Designing a minibinder against FlgB

The target is FlgB from Dermatophilaceae, a rod protein of the flagellar basal body. The sequence shown may cover only one domain.

Target sequence: MSFFIGDMTTRTLSEAMTGLSMRQRTISDNLSNIDTPGFLAGKVDFESVLKKAYTEGTDPRGIDIATARSLEPTRTNGSNVNLDEEAVAGQETLLTQQLVSQALTNKFRGLRTAISGSA

Starting minibinder, 94 residues: SEEELAELQVALFISSVKKVLSPVLEVSAPDYPSADSEAAKELVALFYKASLDTFSENFPDAPDALENVEEALKDLAEGVVSEEELEELLEELD

The site is mostly helical. It includes nonpolar target residues such as Leu13, Leu95, Leu99 and Ala103, along with charged ones such as Glu47, Lys51, Glu92 and Lys107. The binder meets it mainly through helix 1, helix 2 and the loop between them. Every structure and binding outcome here is a prediction, with no laboratory measurement behind it. Each design mutates the best design so far, initially the starting sequence, and is compared with it.

1. Q: What does L46G do in the binder's helix 2? A: It is predicted to diminish binding sharply. Leu46 lies against target Asn106 and Lys107, whereas with glycine the binder cannot be placed reliably. Glycine removes the side chain and also favors a helix less, so both lost packing and a looser backbone may contribute. The starting design stays.

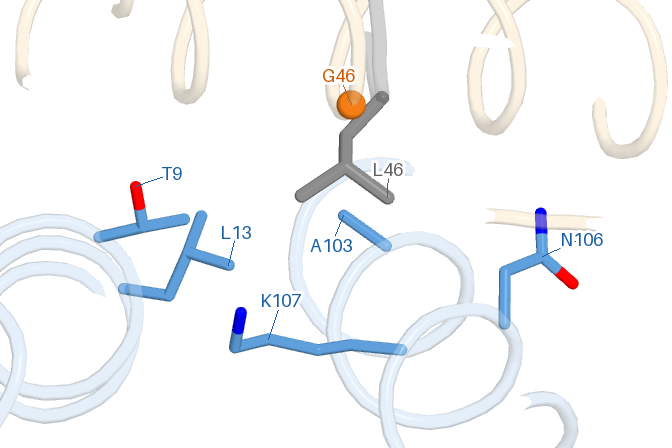
L46G near target Ala103, Asn106 and Lys107, with the old side chain gray, the new residue orange and target residues blue, as in all the close-ups. Here and below, any dashes link polar atoms that lie close in one sampled model; the discussion ignores those that don't recur across predictions.

2. Q: How does L43M+D53N, both in helix 2, compare? A: The pair is predicted to be harmless, with no clear gain. Flexible Met43 keeps leucine's contact with target Leu13 and also reaches Thr9, Thr12 and Tyr54. Asn53 rests on target Gln102 as aspartate does. Binder Ser34 loses its hydrogen bond to the backbone of target Thr55, which may offset the broader packing. Neither mutation is kept.

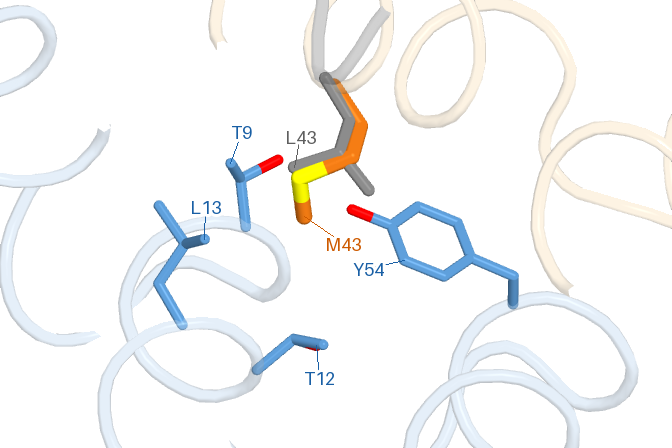
L43M beside target Thr9, Thr12, Leu13 and Tyr54.

3. Q: What follows from L12F+N58K, in helices 1 and 2? A: The modelled interaction gets stronger. Leu12 only grazes target Gln91 and Leu95, while the larger phenylalanine ring settles against both and against Glu92. Asn58 hardly reaches target Gln98, but the longer lysine donates a hydrogen bond to it. Both seem to close gaps, though their contributions cannot be separated. This becomes the best design so far.

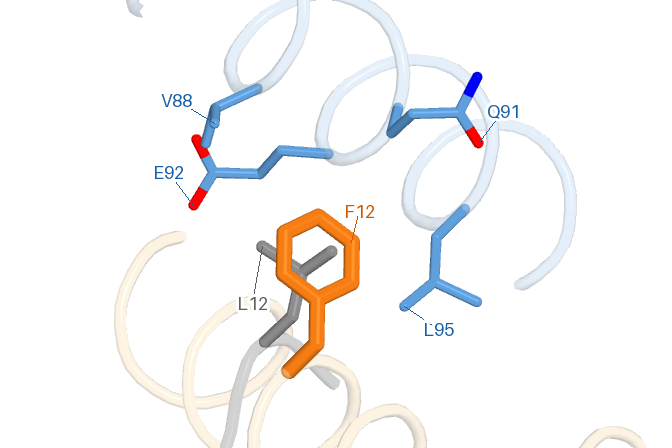
L12F beside target Val88, Gln91, Glu92 and Leu95.

4. Q: What is the effect of A50W in helix 2? A: It is predicted to be very harmful and is dropped. The methyl group of Ala50 nestles against target Gln102 and Ala103. With tryptophan, no dependable arrangement of the complex emerges. The likely reason is that the helices approach too closely here to admit a large, rigid ring system.

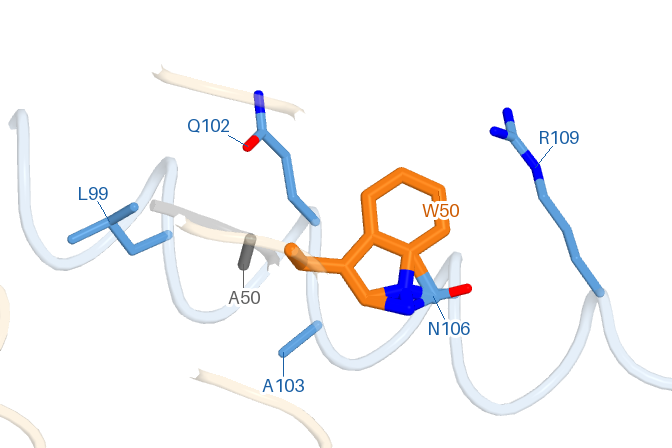
A50W with target Leu99, Gln102, Ala103, Asn106 and Arg109.

5. Q: How does K49R fare in helix 2? A: Predicted binding is essentially unchanged. Lys49 leans on target Asn106, while arginine gives up that contact and sits near the likewise positive target Arg109. The swap preserves the charge and finds no new partner, which may explain why it matters so little. Lysine stays.

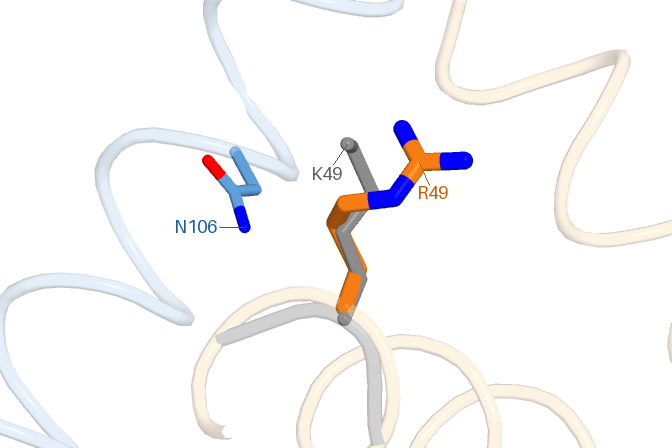
K49R next to target Asn106.

6. Q: What happens with E26W in the connecting loop? A: The modelled interaction holds about level. Glu26 forms a salt bridge with target Lys51, and tryptophan makes no lasting contact in its place. Elsewhere, binder Lys49 comes near target Arg109. The bridge appears dispensable, perhaps because water competes well for charges at an interface's edge. The mutation is not adopted.

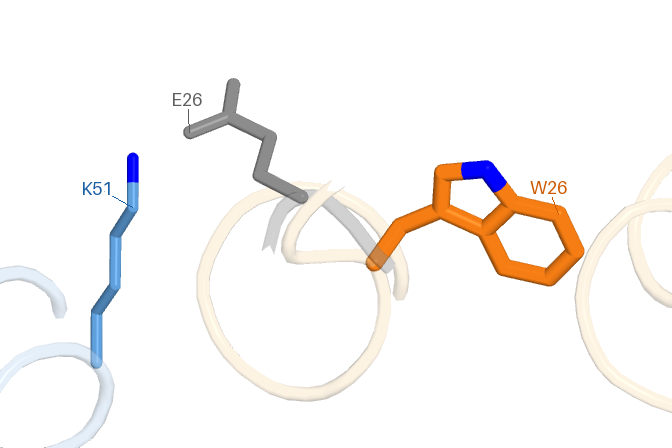
E26W next to target Lys51.

7. Q: What does A50N do in helix 2? A: It is predicted to diminish binding. Asn50 keeps alanine's contacts with target Gln102 and Ala103 and adds a hydrogen bond to Asn106. However, binder Leu46 comes away from target Asn106 and Lys107, and binder Lys49 from Asn106. The new bond apparently does not repay the disturbed packing around it, and alanine stays.

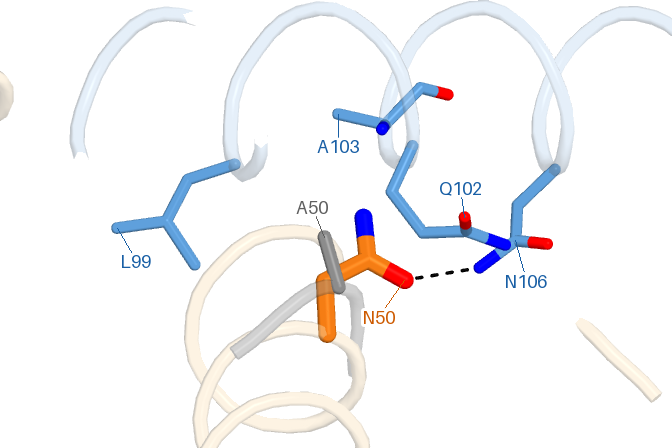
A50N among target Leu99, Gln102, Ala103 and Asn106.

8. Q: How does A50Y+T54S, both in helix 2, turn out? A: The modelled interaction gets much weaker. Tyr50 touches target Gln102 and hydrogen-bonds to Asn106, but loses Ala103. Ser54, lacking threonine's methyl group, only brushes target Leu99. Binder Lys58 gains contact with target Leu95, while binder Leu46 and Lys49 leave target Asn106 and binder Asp53 leaves target Gln102. Crowding at one position and a gap at the other could both contribute. The pair is discarded.

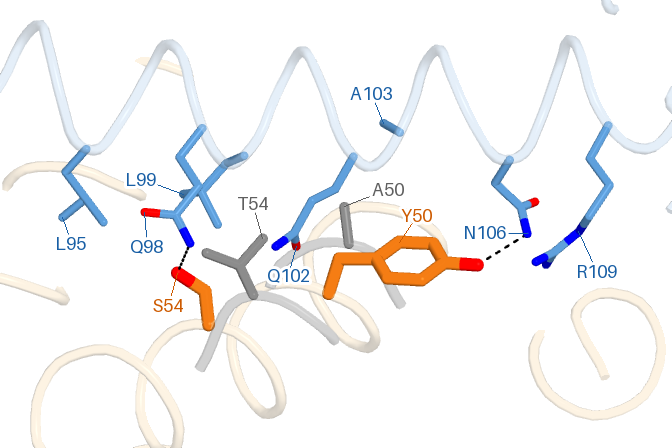
A50Y+T54S with target Leu95, Leu99, Gln102, Ala103 and Asn106.

9. Q: What comes of V20H+A50Y, in helices 1 and 2? A: The combination is predicted to be harmful and is set aside. His20 keeps valine's contact with target Thr96 and adds a hydrogen bond to it. Tyr50 retains target Gln102 and Ala103 and bonds to Asn106. Binder Asp36 and Leu43 gain target Met8 and Thr12, respectively, but binder Ser16 loses target Leu95, and binder Leu46 loses target Asn106 and Lys107. The echo of A50N suggests crowding at position 50, although histidine may share the blame.

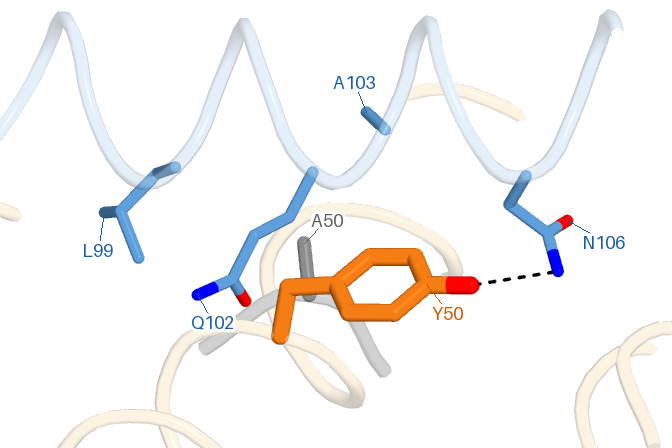
A50Y among target Leu99, Gln102, Ala103 and Asn106.

10. Q: What is the result of E42F+L46F in helix 2? A: These mutations are predicted to diminish binding greatly, and neither is kept. Glu42, though close to the negative target Asp7, touches Met1, hydrogen-bonds to Thr9 and forms a salt bridge with Lys107. Leu46 covers target Asn106 and Lys107. With both phenylalanines, the binder's position becomes uncertain. Lost polar bonds, added bulk or both may be responsible.

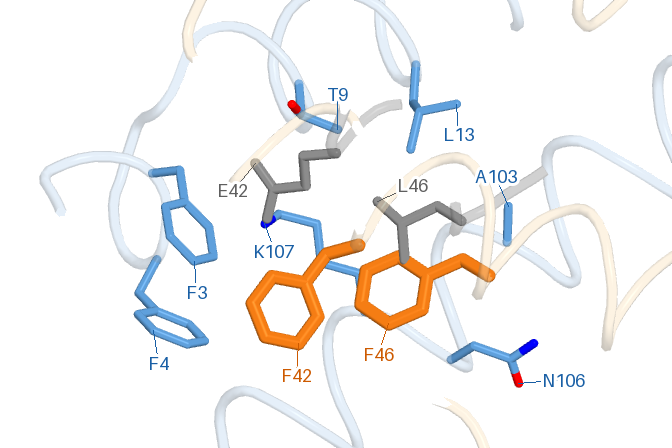
E42F+L46F near target Thr9, Leu13, Ala103, Asn106 and Lys107.

11. Q: What does A39S do in helix 2? A: It is predicted to boost binding. Ser39 preserves alanine's contact with target Met8 and adds hydrogen bonds to the backbone and side chain of Thr9 and to Tyr54. Serine brings a hydroxyl with little extra bulk, which seems to suit this polar spot. Binder Asp53 loses its contact with target Gln102 and a hydrogen bond to Asn106, yet this becomes the best design so far.

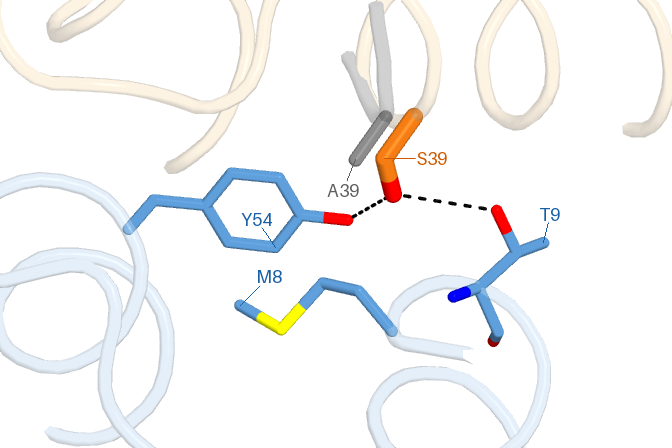
A39S beside target Met8, Thr9 and Tyr54.

12. Q: How does V24M+A50I, in the loop and helix 2, compare? A: The modelled interaction gets far weaker. Met24 lies on target Tyr54 just as valine does. Ile50 extends alanine's contacts to target Leu99 and Asn106, but binder Ser39 loses its hydrogen bonds to target Thr9 and Tyr54. The branched isoleucine may pry helix 2 out of position, though methionine could also disturb the Tyr54 region. Both are dropped.

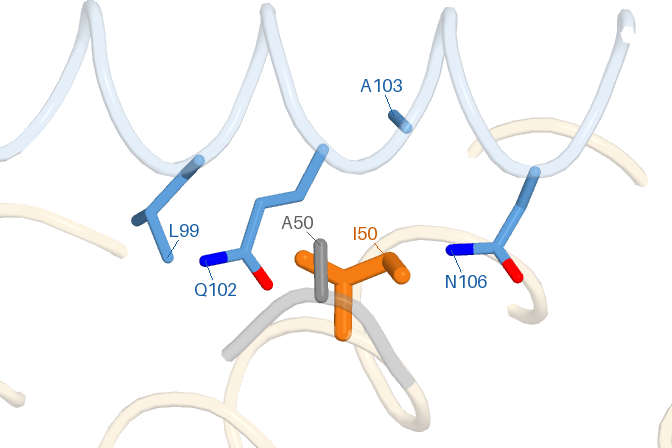
A50I among target Leu99, Gln102, Ala103 and Asn106.

13. Q: What follows from F12I in helix 1? A: It is predicted to be strongly harmful. Phe12 rests on target Gln91 and Glu92, whereas isoleucine holds no stable contact. Binder Asp53 regains target Gln102, but the hydrogen bonds of binder Ser39 disappear. Since leucine also reaches poorly here, the ring's length and flat face seem to matter beyond simple hydrophobicity. Phenylalanine stays.

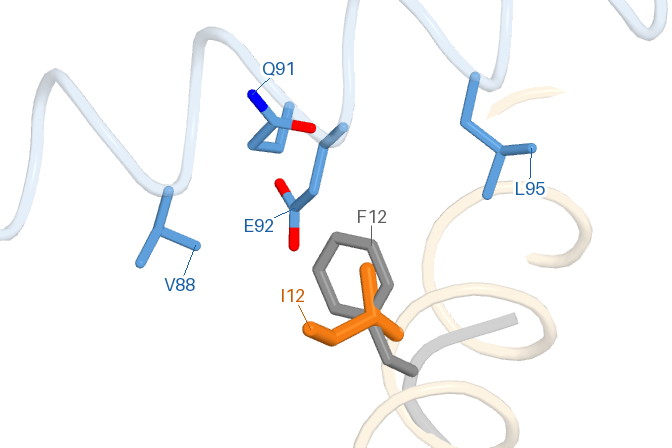
F12I beside target Val88, Gln91, Glu92 and Leu95.

14. Q: What happens with V20H+K49I, in helices 1 and 2? A: Predicted binding falls steeply. His20 again adds a hydrogen bond to target Thr96. Ile49 removes the positive charge near target Arg109 but scarcely meets Asn106, which lysine contacts. Binder Ala50 gains target Leu99, while in the loop Pro23 loses target Lys51 and Val24 loses target Tyr54. The loop's loosened hold may explain the decline, but neither mutation can be singled out, and neither is kept.

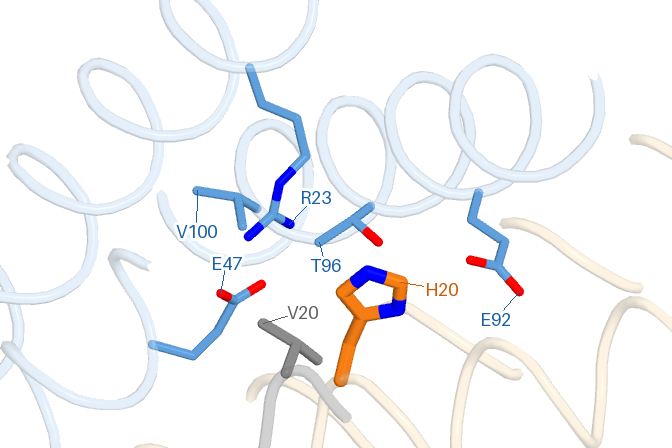
V20H with target Arg23, Glu47, Glu92, Thr96 and Val100.

15. Q: What is the effect of S15R in helix 1? A: It is predicted to be helpful. Ser15 has no consistent target contact, whereas the long, positive arginine forms a salt bridge with target Glu92. Binder Lys19 also gains contact with target Glu47, while binder Val27 loses target Tyr54. Giving an idle position an oppositely charged partner probably explains the gain. This is now the best design so far.

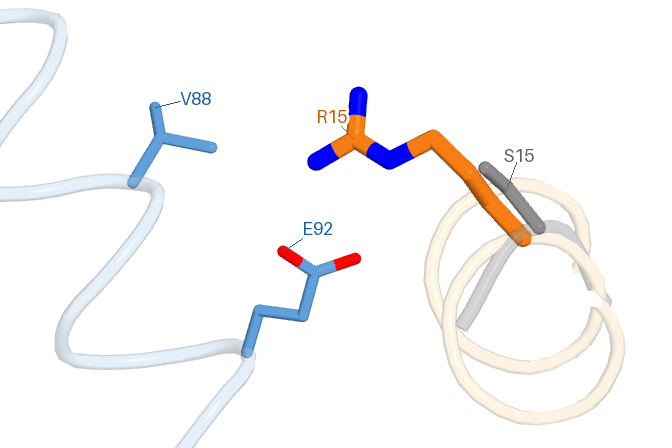
S15R beside target Val88 and Glu92.

16. Q: How does K19A+V27P, in helix 1 and the loop, fare? A: The modelled interaction gets much weaker, and the pair is rejected. Lys19, despite the nearby positive target Arg23, lies along Glu47 and forms a salt bridge with Glu92. Alanine merely skims Glu47. Pro27 loses valine's hold on target Lys51 and Thr55. Binder Phe12 and Ser16 gain contacts with target Val88 and Thr96, respectively, but binder Pro23, Leu43 and Lys58 each lose some. The missing bridge or an altered loop could account for the loss.

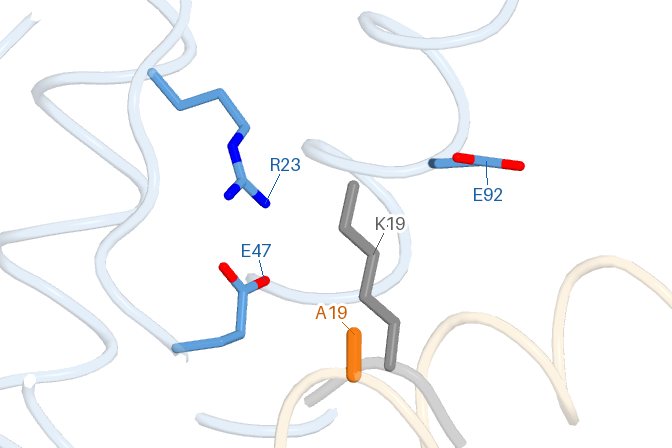
K19A with target Arg23, Glu47 and Glu92.

17. Q: What does P23D do in the loop? A: It is predicted to diminish binding severely. Pro23 sits against target Glu47, Leu50 and Lys51, while aspartate finds no steady partner and the whole binder shifts. Binder Val20 gains target Leu99, but Lys19 leaves target Glu47 and Val24 leaves target Tyr54. Proline probably supplies both a nonpolar surface and a rigid turn, and aspartate may also be repelled by Glu47. Proline stays.

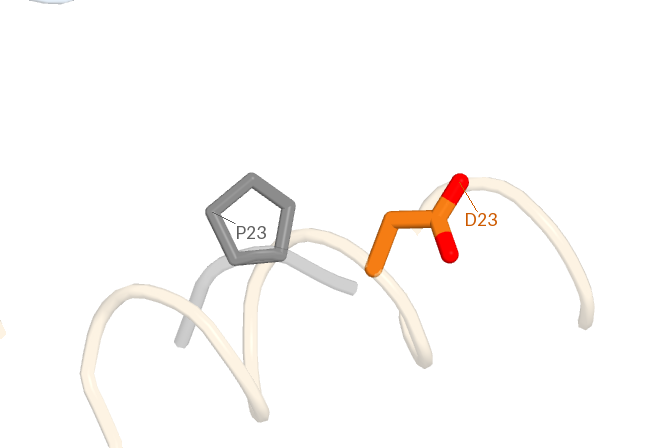
P23D, with the old binder overlaid on the new pose and no target residue near enough to draw.

18. Q: What comes of K58H in helix 2? A: The modelled interaction gets weaker, so lysine is retained. Lys58 hydrogen-bonds to target Gln98, which histidine hardly reaches. Asparagine falls short in the same way, suggesting that this position needs a long, flexible donor to span the distance.

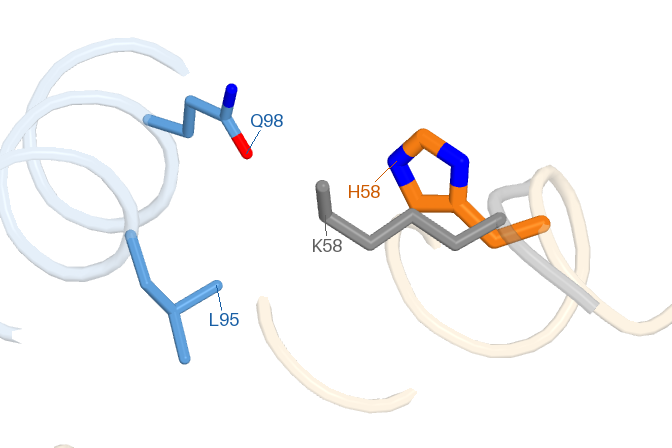
K58H beside target Leu95 and Gln98.

19. Q: How does A40G turn out in helix 2? A: It is predicted to be harmful and is not adopted. Alanine and glycine alike only graze target Tyr54. Binder Lys19 trades packing with target Glu47 for Glu92, binder Val27 replaces Val24 against target Tyr54, and binder Asp53 gains a hydrogen bond to target Asn106. These exchanges do not clearly explain the result, and glycine may simply destabilize the helix.

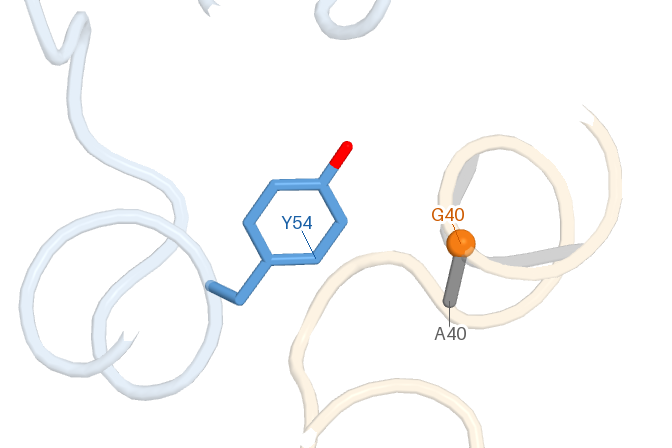
A40G next to target Tyr54.

The best design overall is design 15, carrying L12F+S15R+A39S+N58K. Its interface is modelled with confidence, and its predicted binding is far stronger than that of the starting design.

Final sequence: SEEELAELQVAFFIRSVKKVLSPVLEVSAPDYPSADSESAKELVALFYKASLDTFSEKFPDAPDALENVEEALKDLAEGVVSEEELEELLEELD

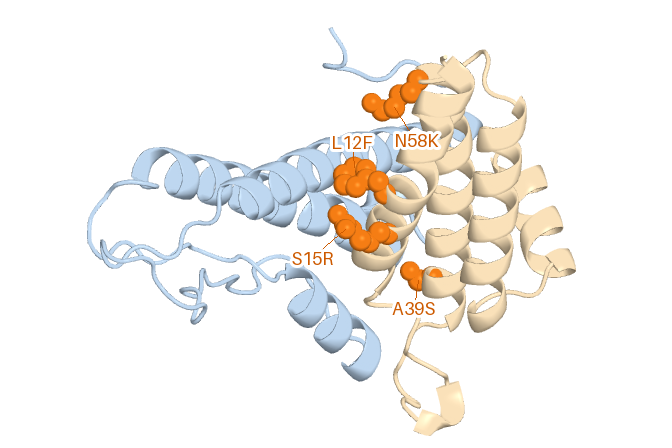
The whole final complex, with the target pale blue, the binder pale orange and side chains that differ from the start as orange spheres.

What does FlgB want from a binder? On helix 1, the predictions favor an aromatic ring at position 12 against target Gln91, Glu92 and Leu95, and a long positive side chain at 15 to pair with Glu92, which binder Lys19 also engages. In the loop, they favor proline at 23 against target Glu47, Leu50 and Lys51, while the salt bridge from binder Glu26 appears optional.

On helix 2, they favor a small hydroxyl at 39 for target Thr9 and Tyr54, leucine at 46 against target Asn106 and Lys107, alanine at 50 facing target Gln102 and Ala103, and a long donor at 58 for target Gln98. Binder Phe13 and Phe47 cover the nonpolar patch around target Leu99, and binder Glu42 pairs with target Lys107, though none of these is tested alone.

The predictions argue against glycine at binder positions 40 and 46, aspartate at 23, shorter side chains at 12 and 58, and anything larger than alanine at 50. New hydrogen bonds and wider contacts seem to pay only when the surrounding interface stays largely in place.